# Fitting a minibinder to the helical face of Glr2609

A leucine near the end of a helix marked the binding site on Glr2609, a protein from Gloeobacter. Several side chains of the starting 75-residue minibinder converged on it, and its backbone offered a partner for hydrogen bonds. All structures and binding changes described here are a model's predictions, not experimental observations.

Target sequence: MRVFLDTNIVVSGVITPNGSPGRILHALRERRFELVSCVELAEEIVSVFGRPKIRQRYPHAVEALEQILALLLSETSMVVCQAGPLPTISDPADAVLLARAAAGGADYFVSGDKSDLLALDMYQNIKIVSAVQFLEILGENPVS

Starting binder sequence: SRRRREERAKGLGPAAKAALAERDAVNRSIGKPSVAEIARQIRALKDRPDDEAAVQIKVEHIIELIRRLYEVESQ

In silico complex, binder last:
Amino acid sequence: MRVFLDTNIVVSGVITPNGSPGRILHALRERRFELVSCVELAEEIVSVFGRPKIRQRYPHAVEALEQILALLLSETSMVVCQAGPLPTISDPADAVLLARAAAGGADYFVSGDKSDLLALDMYQNIKIVSAVQFLEILGENPVS
Amino acid sequence: SRRRREERAKGLGPAAKAALAERDAVNRSIGKPSVAEIARQIRALKDRPDDEAAVQIKVEHIIELIRRLYEVESQ
């Protein structure tokens, strides 16, 4: 299955590796799904980890970021900018990411805590899910 | 770590690392940035924690390298 991870999933997964986003990044490293991504997401991730608060507070996150970006930039299906309609949602950056996920043939779009995206439920043939919902799709048991 | 059918489940195995290195060598030969160079620049973000302006210049440079790798900047 082909999966697009939004920025918050990657950032949160790197910062707090034991939460649901971190477990998704672990599943990605185990190649339990095929990653679809885009240049705009990679740029956004670099910008977030360049922020002083993030860089200074989470120095080990920079090392994990290096490894995740190597995965994103190497063998991931990277979507380059394509002309096409954008979904009508409040955040323009999210609209771009969702359009890239569609162009990349994603089956799932995993959203962090963005209620506008989760309320959309579907975009074209893409199911928009939370991190917890995606772990359930992978067959992960609830934490006991 | 053992090289078995489960290398895909453990992230980048030796074969995937070799494929990345080969892609990087091709990119360098044609004047494109390599993933290794981008990774090195990301690591360097730790070297200047107290100079936010210099860090922001480095961030923009890393973004430019990513855009050059995928040829996104214009067409």
């Amino acid at each position: 299955m082909r999966v697009f991870l939004d920025t918050n999933i990657v950032v949160s997964g790197v910062i707090t590796p034991n939460g649901s986003p971190g477990r998704i990044l672990h599943a990605l490293r185990e190649r339990r799904f095929e990653l679809v991504s885009c240049v705009e997401l990679a740029e956004e991730i670099v910008s977030v980890f360049g922020r002083p608060k993030i860089r200074q507070r989470y120095p080990h996150a920079v090392e994990a970021l290096e490894q995740i970006l190597a995965l994103l930039l190497s063998e991931t299906s990277m979507v380059v900018c394509q002309a096409g309609p954008l979904p009508t949602i409040s955040d323009p950056a999210d609209a771009v990411l969702l359009a890239r996920a569609a162009a990349g043939g994603a089956d799932y779009f995993v959203s962090g805590d963005k209620s506008d995206l989760l309320a959309l439920d579907m975009y074209q043939n893409i199911k928009i899910v939370s991190a917890v919902q995606f772990l359930e799709i992978l067959g992960e048991n609830p934490v006991s | 770590s053992r090289r078995r059918r489960e290398e895909r489940a453990k992230g980048l195995g030796p074969a995937a690392k070799a494929a990345l290195a080969e892609r990087d060598a091709v990119n360098r030969s044609i004047g494109k940035p390599s993933v290794a160079e981008i990774a090195r620049q990301i690591r360097a973000l730790k070297d200047r924690p107290d100079d936010e302006a210099a860090v922001q210049i480095k961030v923009e440079h890393i973004i430019e390298l990513i855009r050059r790798l995928y040829e996104v900047e214009s067409q």

That leucine, target L73, was surrounded by binder V35, I38, I66 and Y70. Nearby, the binder's third and fourth helices covered further nonpolar surface, including target V39, V46 and L69. Binder R43, K46 and R67 formed salt bridges with target E66, E63 and E43, respectively.

Each round made one or two swaps in the reference, the best design up to that point.

## Round 1: V72->W

The swap V72->W in the binder's fourth helix was predicted to impair binding. The valine had rested against target V39, whereas the variant could not be placed reliably on the target. The much larger indole ring may not have suited this small hydrophobic contact, and valine stayed.

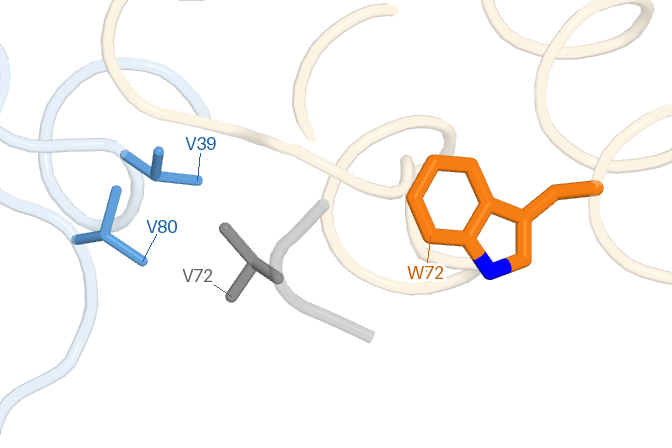
V72->W overlaid on the earlier pose near target V39 and V80, with the old side chain gray, the new one orange and target residues blue. Only one of the repeated predictions is pictured each time, with dashes for its possible hydrogen bonds; the text follows the consensus of the predictions, so the two can differ.

## Round 2: E52->L

With E52->L, also in the fourth helix, the modelled interaction got weaker. Binder E52 had lain against target P52, and no dependable pose emerged with leucine. Leucine can cover a proline ring too, so the glutamate may have mattered for its charge, with target R55 nearby. The swap was dropped.

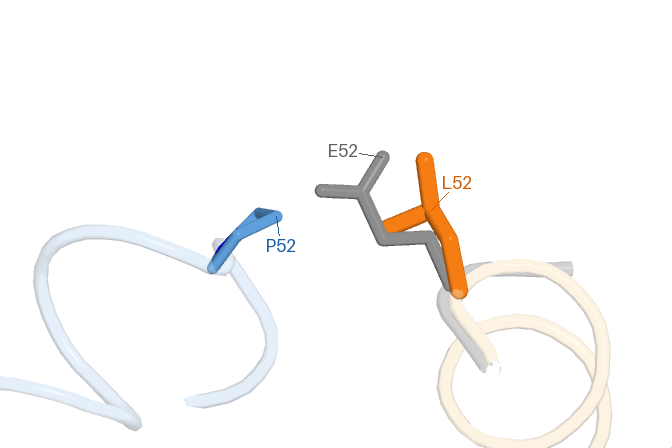
E52->L beside target P52.

## Round 3: R43->L

R43->L in the third helix was expected to reduce affinity sharply. Binder R43 had both leaned on target E66 and formed a salt bridge with it. The variant's placement was uncertain, but leucine cannot pair with a carboxylate, which probably explains the loss. Arginine was retained.

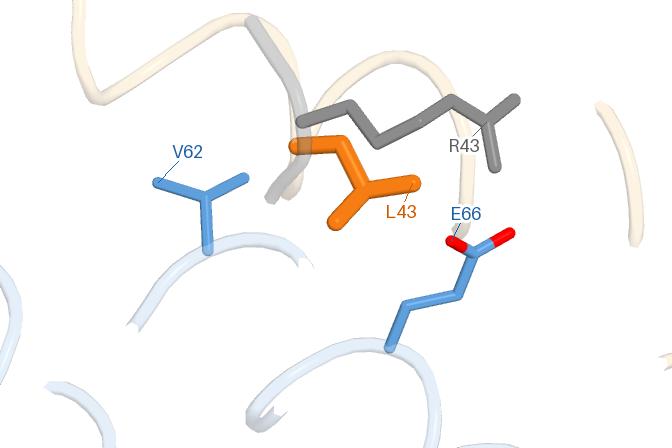
R43->L with target V62 and E66.

## Round 4: V55->W

V55->W left predicted binding about the same. In the fourth helix, binder V55 had touched target R55. Tryptophan kept that contact and reached target G50, but binder L12 and A39 lost touch with target L71 and E66. The gain and losses may have cancelled out, and the reference stood.

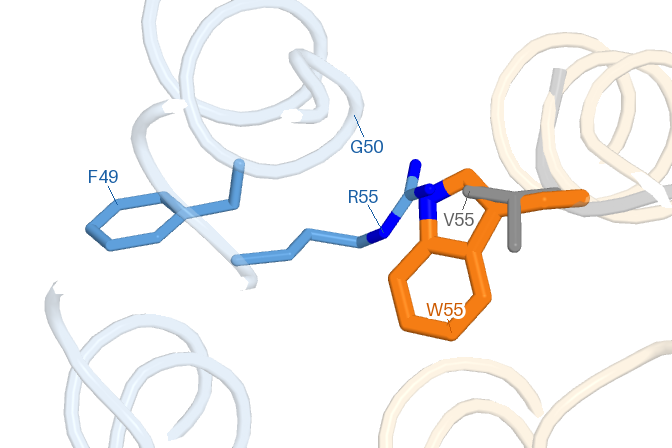
V55->W among target F49, G50 and R55.

## Round 5: R67->Y

The modelled interaction became much weaker with R67->Y. From the fourth helix, binder R67 had lain along target E43 and paired with its charge. Tyrosine can donate a hydrogen bond but offers no positive charge, and the variant had no trustworthy pose. As in round 3, removing a salt bridge was the likely cost, so the swap was discarded.

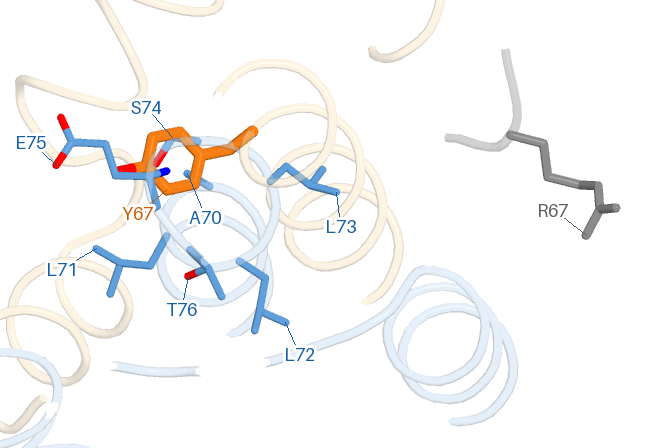
R67->Y overlaid on the earlier pose, with target residues A70 through T76.

## Round 6: I62->Q

I62->Q was predicted to impair binding severely. Binder I62, in the fourth helix, had made a hydrophobic contact with target V46, and the glutamine variant's position was unresolved. A polar amide probably made a poor substitute for isoleucine's close nonpolar fit. Isoleucine remained.

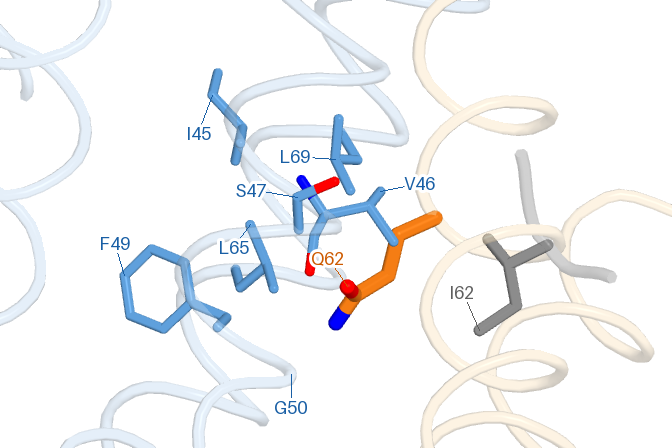
I62->Q overlaid on the earlier pose near target V46, F49, L65 and L69.

## Round 7: D50->Y

D50->Y, in the loop between the third and fourth helices, was expected to enhance affinity. Binder D50 had made no lasting contact, and tyrosine only grazed target P52 and Q56. The binder also shifted: its L12 and A39 left target L71 and E66, and its R23 lost a hydrogen bond to the backbone of target L73.

Such light new contacts hardly explain the gain, which may have come from the altered seating. This variant became the reference.

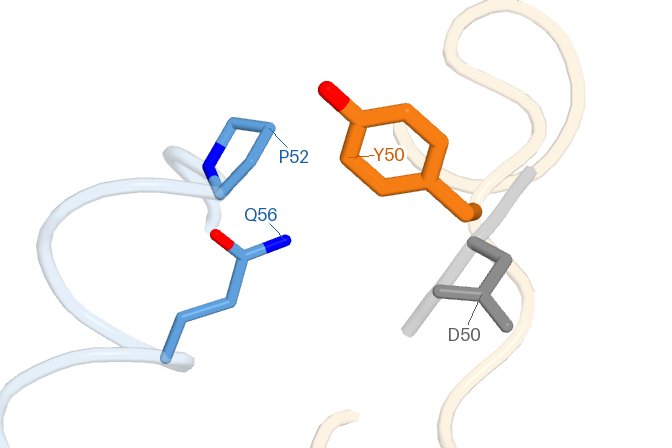
D50->Y near target P52 and Q56.

## Round 8: I42->R and K46->L

Together, I42->R and K46->L made the modelled interaction far weaker. In the third helix, binder I42 had touched target E66 and L69, while binder K46 had covered target V62 and E63 and formed a salt bridge with the latter.

No reliable pose was found. The pair put a charge at a partly nonpolar contact and removed one from an ion pair, and either could have been responsible. Neither was kept.

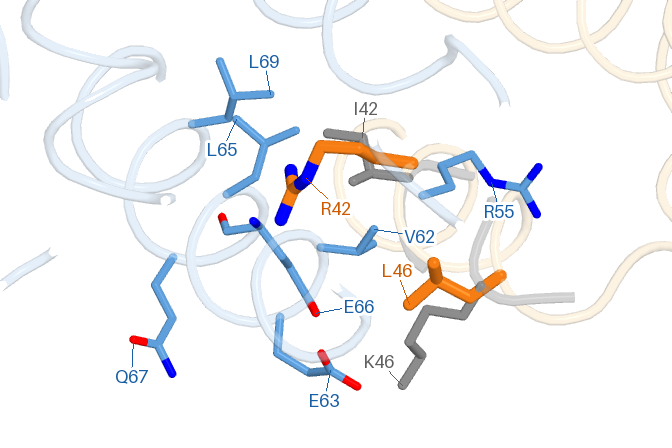
I42->R and K46->L overlaid on the earlier pose near target V62, E63, E66 and L69.

## Round 9: I42->V

I42->V was predicted to improve binding. Binder I42 had contacted target E66 and L69, whereas valine contacted target L65 and E66. Binder I66, on the neighboring helix, now reached target L69.

Valine is still branched and hydrophobic but one carbon smaller, which may have let the two helices settle more snugly against the target. The swap joined Y50 in the new reference.

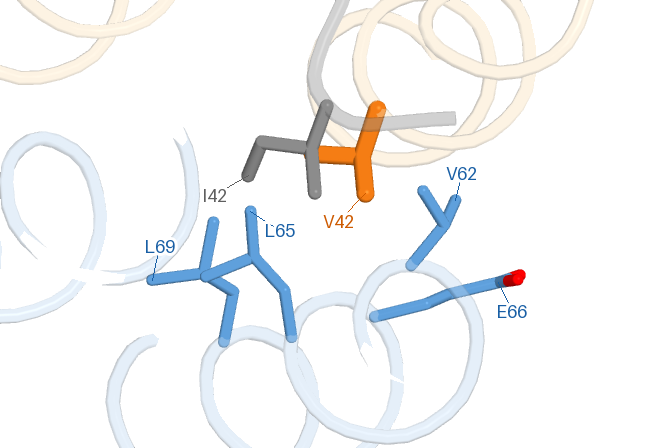
I42->V among target V62, L65, E66 and L69.

## Round 10: I63->R

Expected affinity was essentially unchanged by I63->R in the fourth helix. Arginine preserved the contacts of binder I63 with target E43 and V46, and added a salt bridge to target E43 and a hydrogen bond to target S47. Polar groups must shed water to pair up, which may have offset these new bonds. The reference did not change.

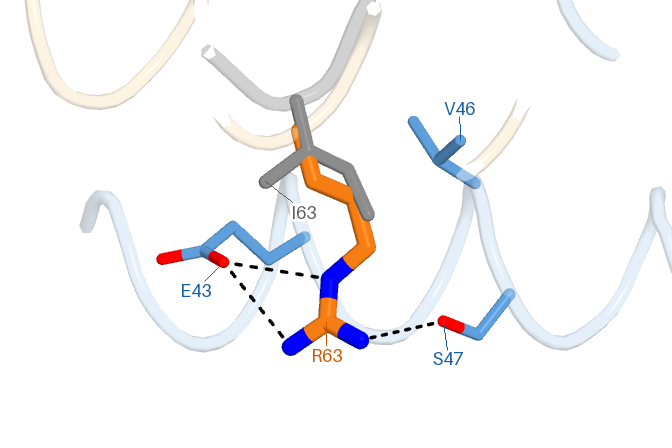
I63->R with target E43, V46 and S47.

## Round 11: V59->K

V59->K was expected to reduce affinity greatly. Binder V59, one turn from I62 in the fourth helix, had also rested on target V46. The lysine variant could not be positioned with confidence. A long, charged side chain was probably ill suited to this nonpolar patch, and valine was kept.

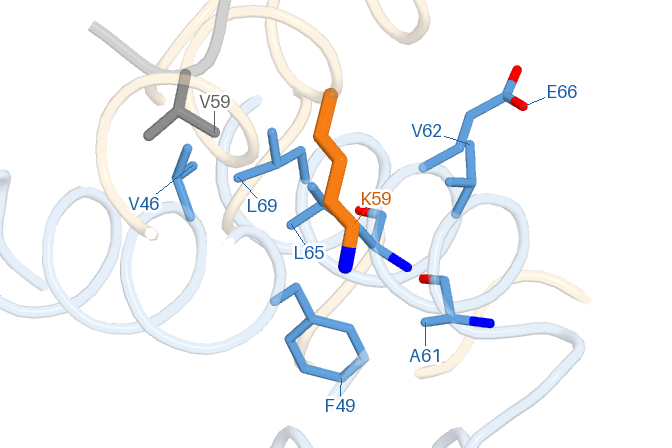
V59->K overlaid on the earlier pose near target V46, F49, V62 and L65.

## Round 12: V35->F and Q56->L

The pair V35->F and Q56->L was predicted to impair binding heavily. Binder V35, in the third helix, had touched target L73, and binder Q56, in the fourth, had hydrogen-bonded to the backbone of target G50.

The resulting pose was uncertain. Leucine's side chain cannot make that hydrogen bond, and the rigid phenyl ring may have fitted poorly, but the effects could not be separated. Both swaps were dropped.

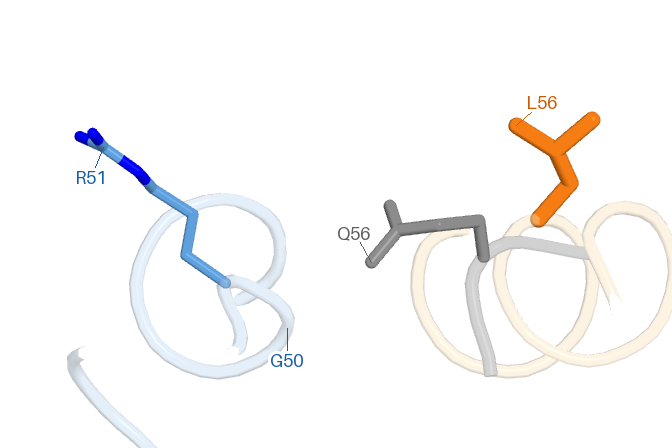
Q56->L overlaid on the earlier pose beside target G50 and R51.

## Round 13: I62->V

I62->V weakened the modelled interaction markedly. Binder I62 had been in contact with target V46, and shortening it left no credible pose. With round 6, this suggests that the position needed both isoleucine's nonpolar character and its reach. The trim that had helped at binder position 42 was not adopted here.

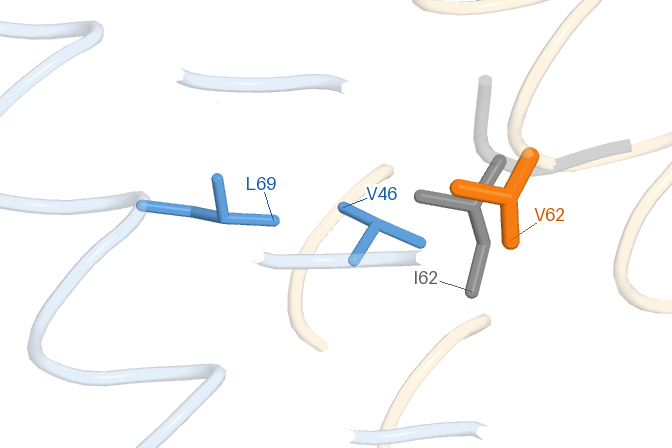
I62->V overlaid on the earlier pose with target V46 and L69.

## Round 14: G11->W and K46->H

G11->W combined with K46->H was expected to reduce affinity. Binder G11, in a loop, had made no persistent contact, while tryptophan reached target L25, R29, Q67 and L71. At binder position 46, histidine still touched target V62 but lost lysine's salt bridge to target E63.

Histidine is shorter and usually neutral, so the lost ion pair may have outweighed the added surface. Replacing a flexible glycine could also have strained the loop. Neither swap was isolated or carried forward.

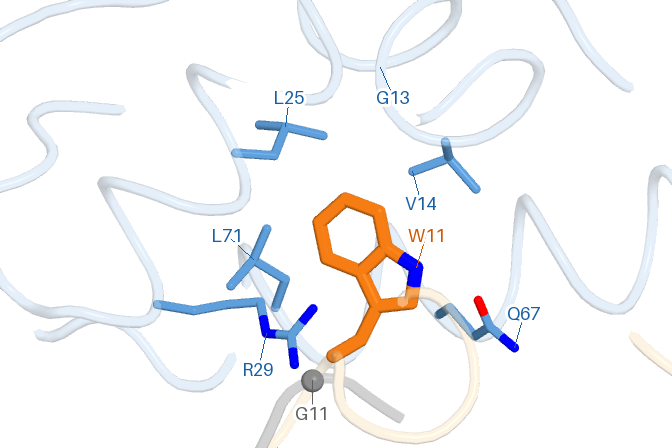
G11->W near target L25, R29, Q67 and L71.

## Round 15: V35->R

The modelled interaction held roughly steady with V35->R. Like binder V35, arginine lay against target L73, and it added a hydrogen bond to that residue's backbone. Its flexible hydrocarbon stem apparently stood in for valine, but with no net benefit the reference was retained.

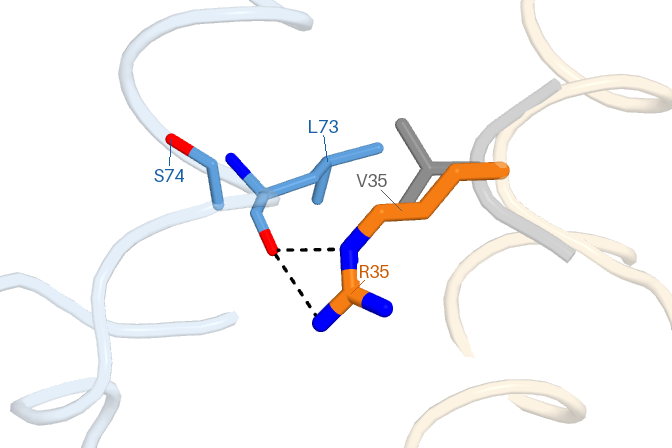
V35->R beside target L73 and S74.

## Round 16: G31->R and I63->R

G31->R together with I63->R was predicted to improve binding. Binder R63 again kept isoleucine's contacts with target E43 and V46, while adding the salt bridge to target E43 and the hydrogen bond to target S47. Binder position 31, in a loop, made no stable contact as either glycine or arginine.

Because I63->R alone had been neutral on the same reference, the gain appears to have needed G31->R, by itself or in combination. The contacts do not show why. Both swaps entered the reference.

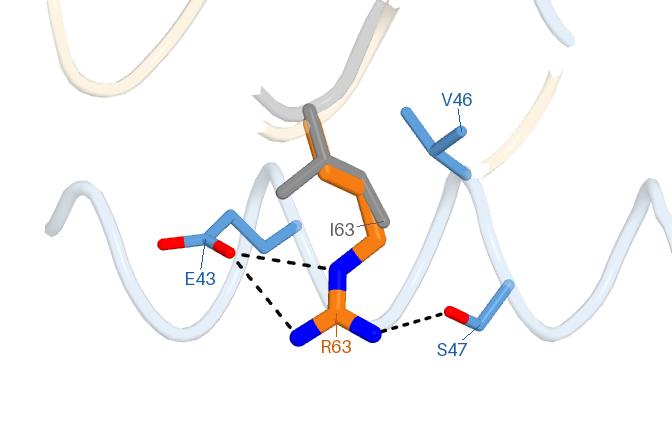
I63->R with target E43, V46 and S47.

## Round 17: S1->N

S1->N, at the binder's amino terminus, was expected to reduce affinity substantially. Neither serine nor asparagine had a sustained contact with the target, although binder I66 moved from target L69 to target L73. The contacts offer no clear reason why this distant swap had so large an effect. Serine stayed.

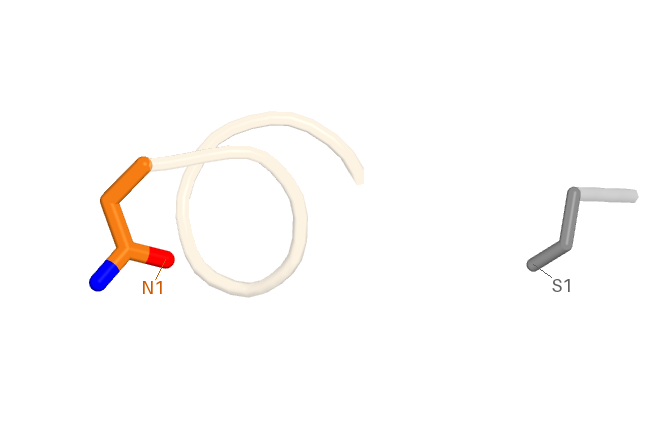
S1->N, with the old binder overlaid on the new pose and no target residue close enough to draw.

## Round 18: I38->M

I38->M in the third helix made the modelled interaction much weaker. Methionine still touched target L73, as binder I38 had, but the pose shifted. Binder R63 lost its salt bridge with target E43, and binder I66 left target L69. The longer, unbranched side chain may have changed how both helices sat. Isoleucine was retained.

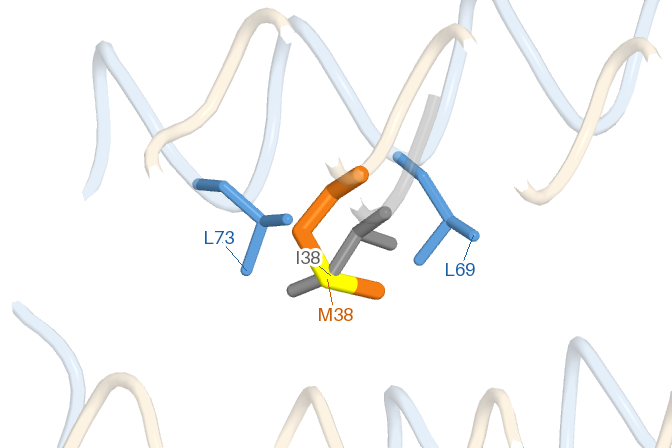
I38->M with target L69 and L73.

## The resulting design

The best design came from round 16 and carried G31->R, I42->V, D50->Y and I63->R. It was predicted to bind far better than the starting design, and its interface was modelled with confidence.

Final binder sequence: SRRRREERAKGLGPAAKAALAERDAVNRSIRKPSVAEIARQVRALKDRPYDEAAVQIKVEHIRELIRRLYEVESQ

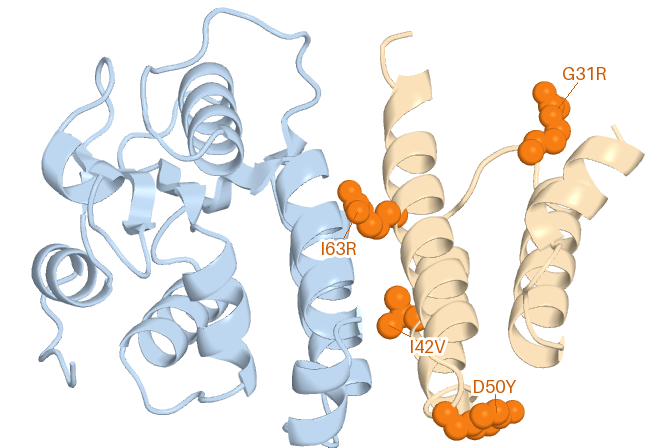
The final complex, with the target pale blue, the binder pale orange and the side chains that differ from the start as orange spheres.

## What the target wants from a binder

The predictions favored closely fitted aliphatic side chains at the center: binder I38 against target L73, V42 against target L65 and E66, and V59 and I62 against target V46. Binder I66 and Y70, never varied, covered target A42 and L69, and V39, L73 and M78, respectively. Binder positions 35, 55 and 63 tolerated larger side chains.

Around this core, the model favored long, positively charged side chains facing the target's glutamates: binder R43 for E66, R63 and R67 for E43, and, on less direct evidence, K46 for E63. Binder E52 complemented target R55, and binder Q56 bonded to the backbone of target G50. Binder Y50 and R31 accompanied predicted gains despite little or no contact.

The predictions argued against removing the charges at binder positions 43, 52 and 67, placing polar groups at 59 or 62, enlarging V72, or reshaping I38 and I62 even conservatively. Extra contacts alone did not guarantee a stronger modelled interaction.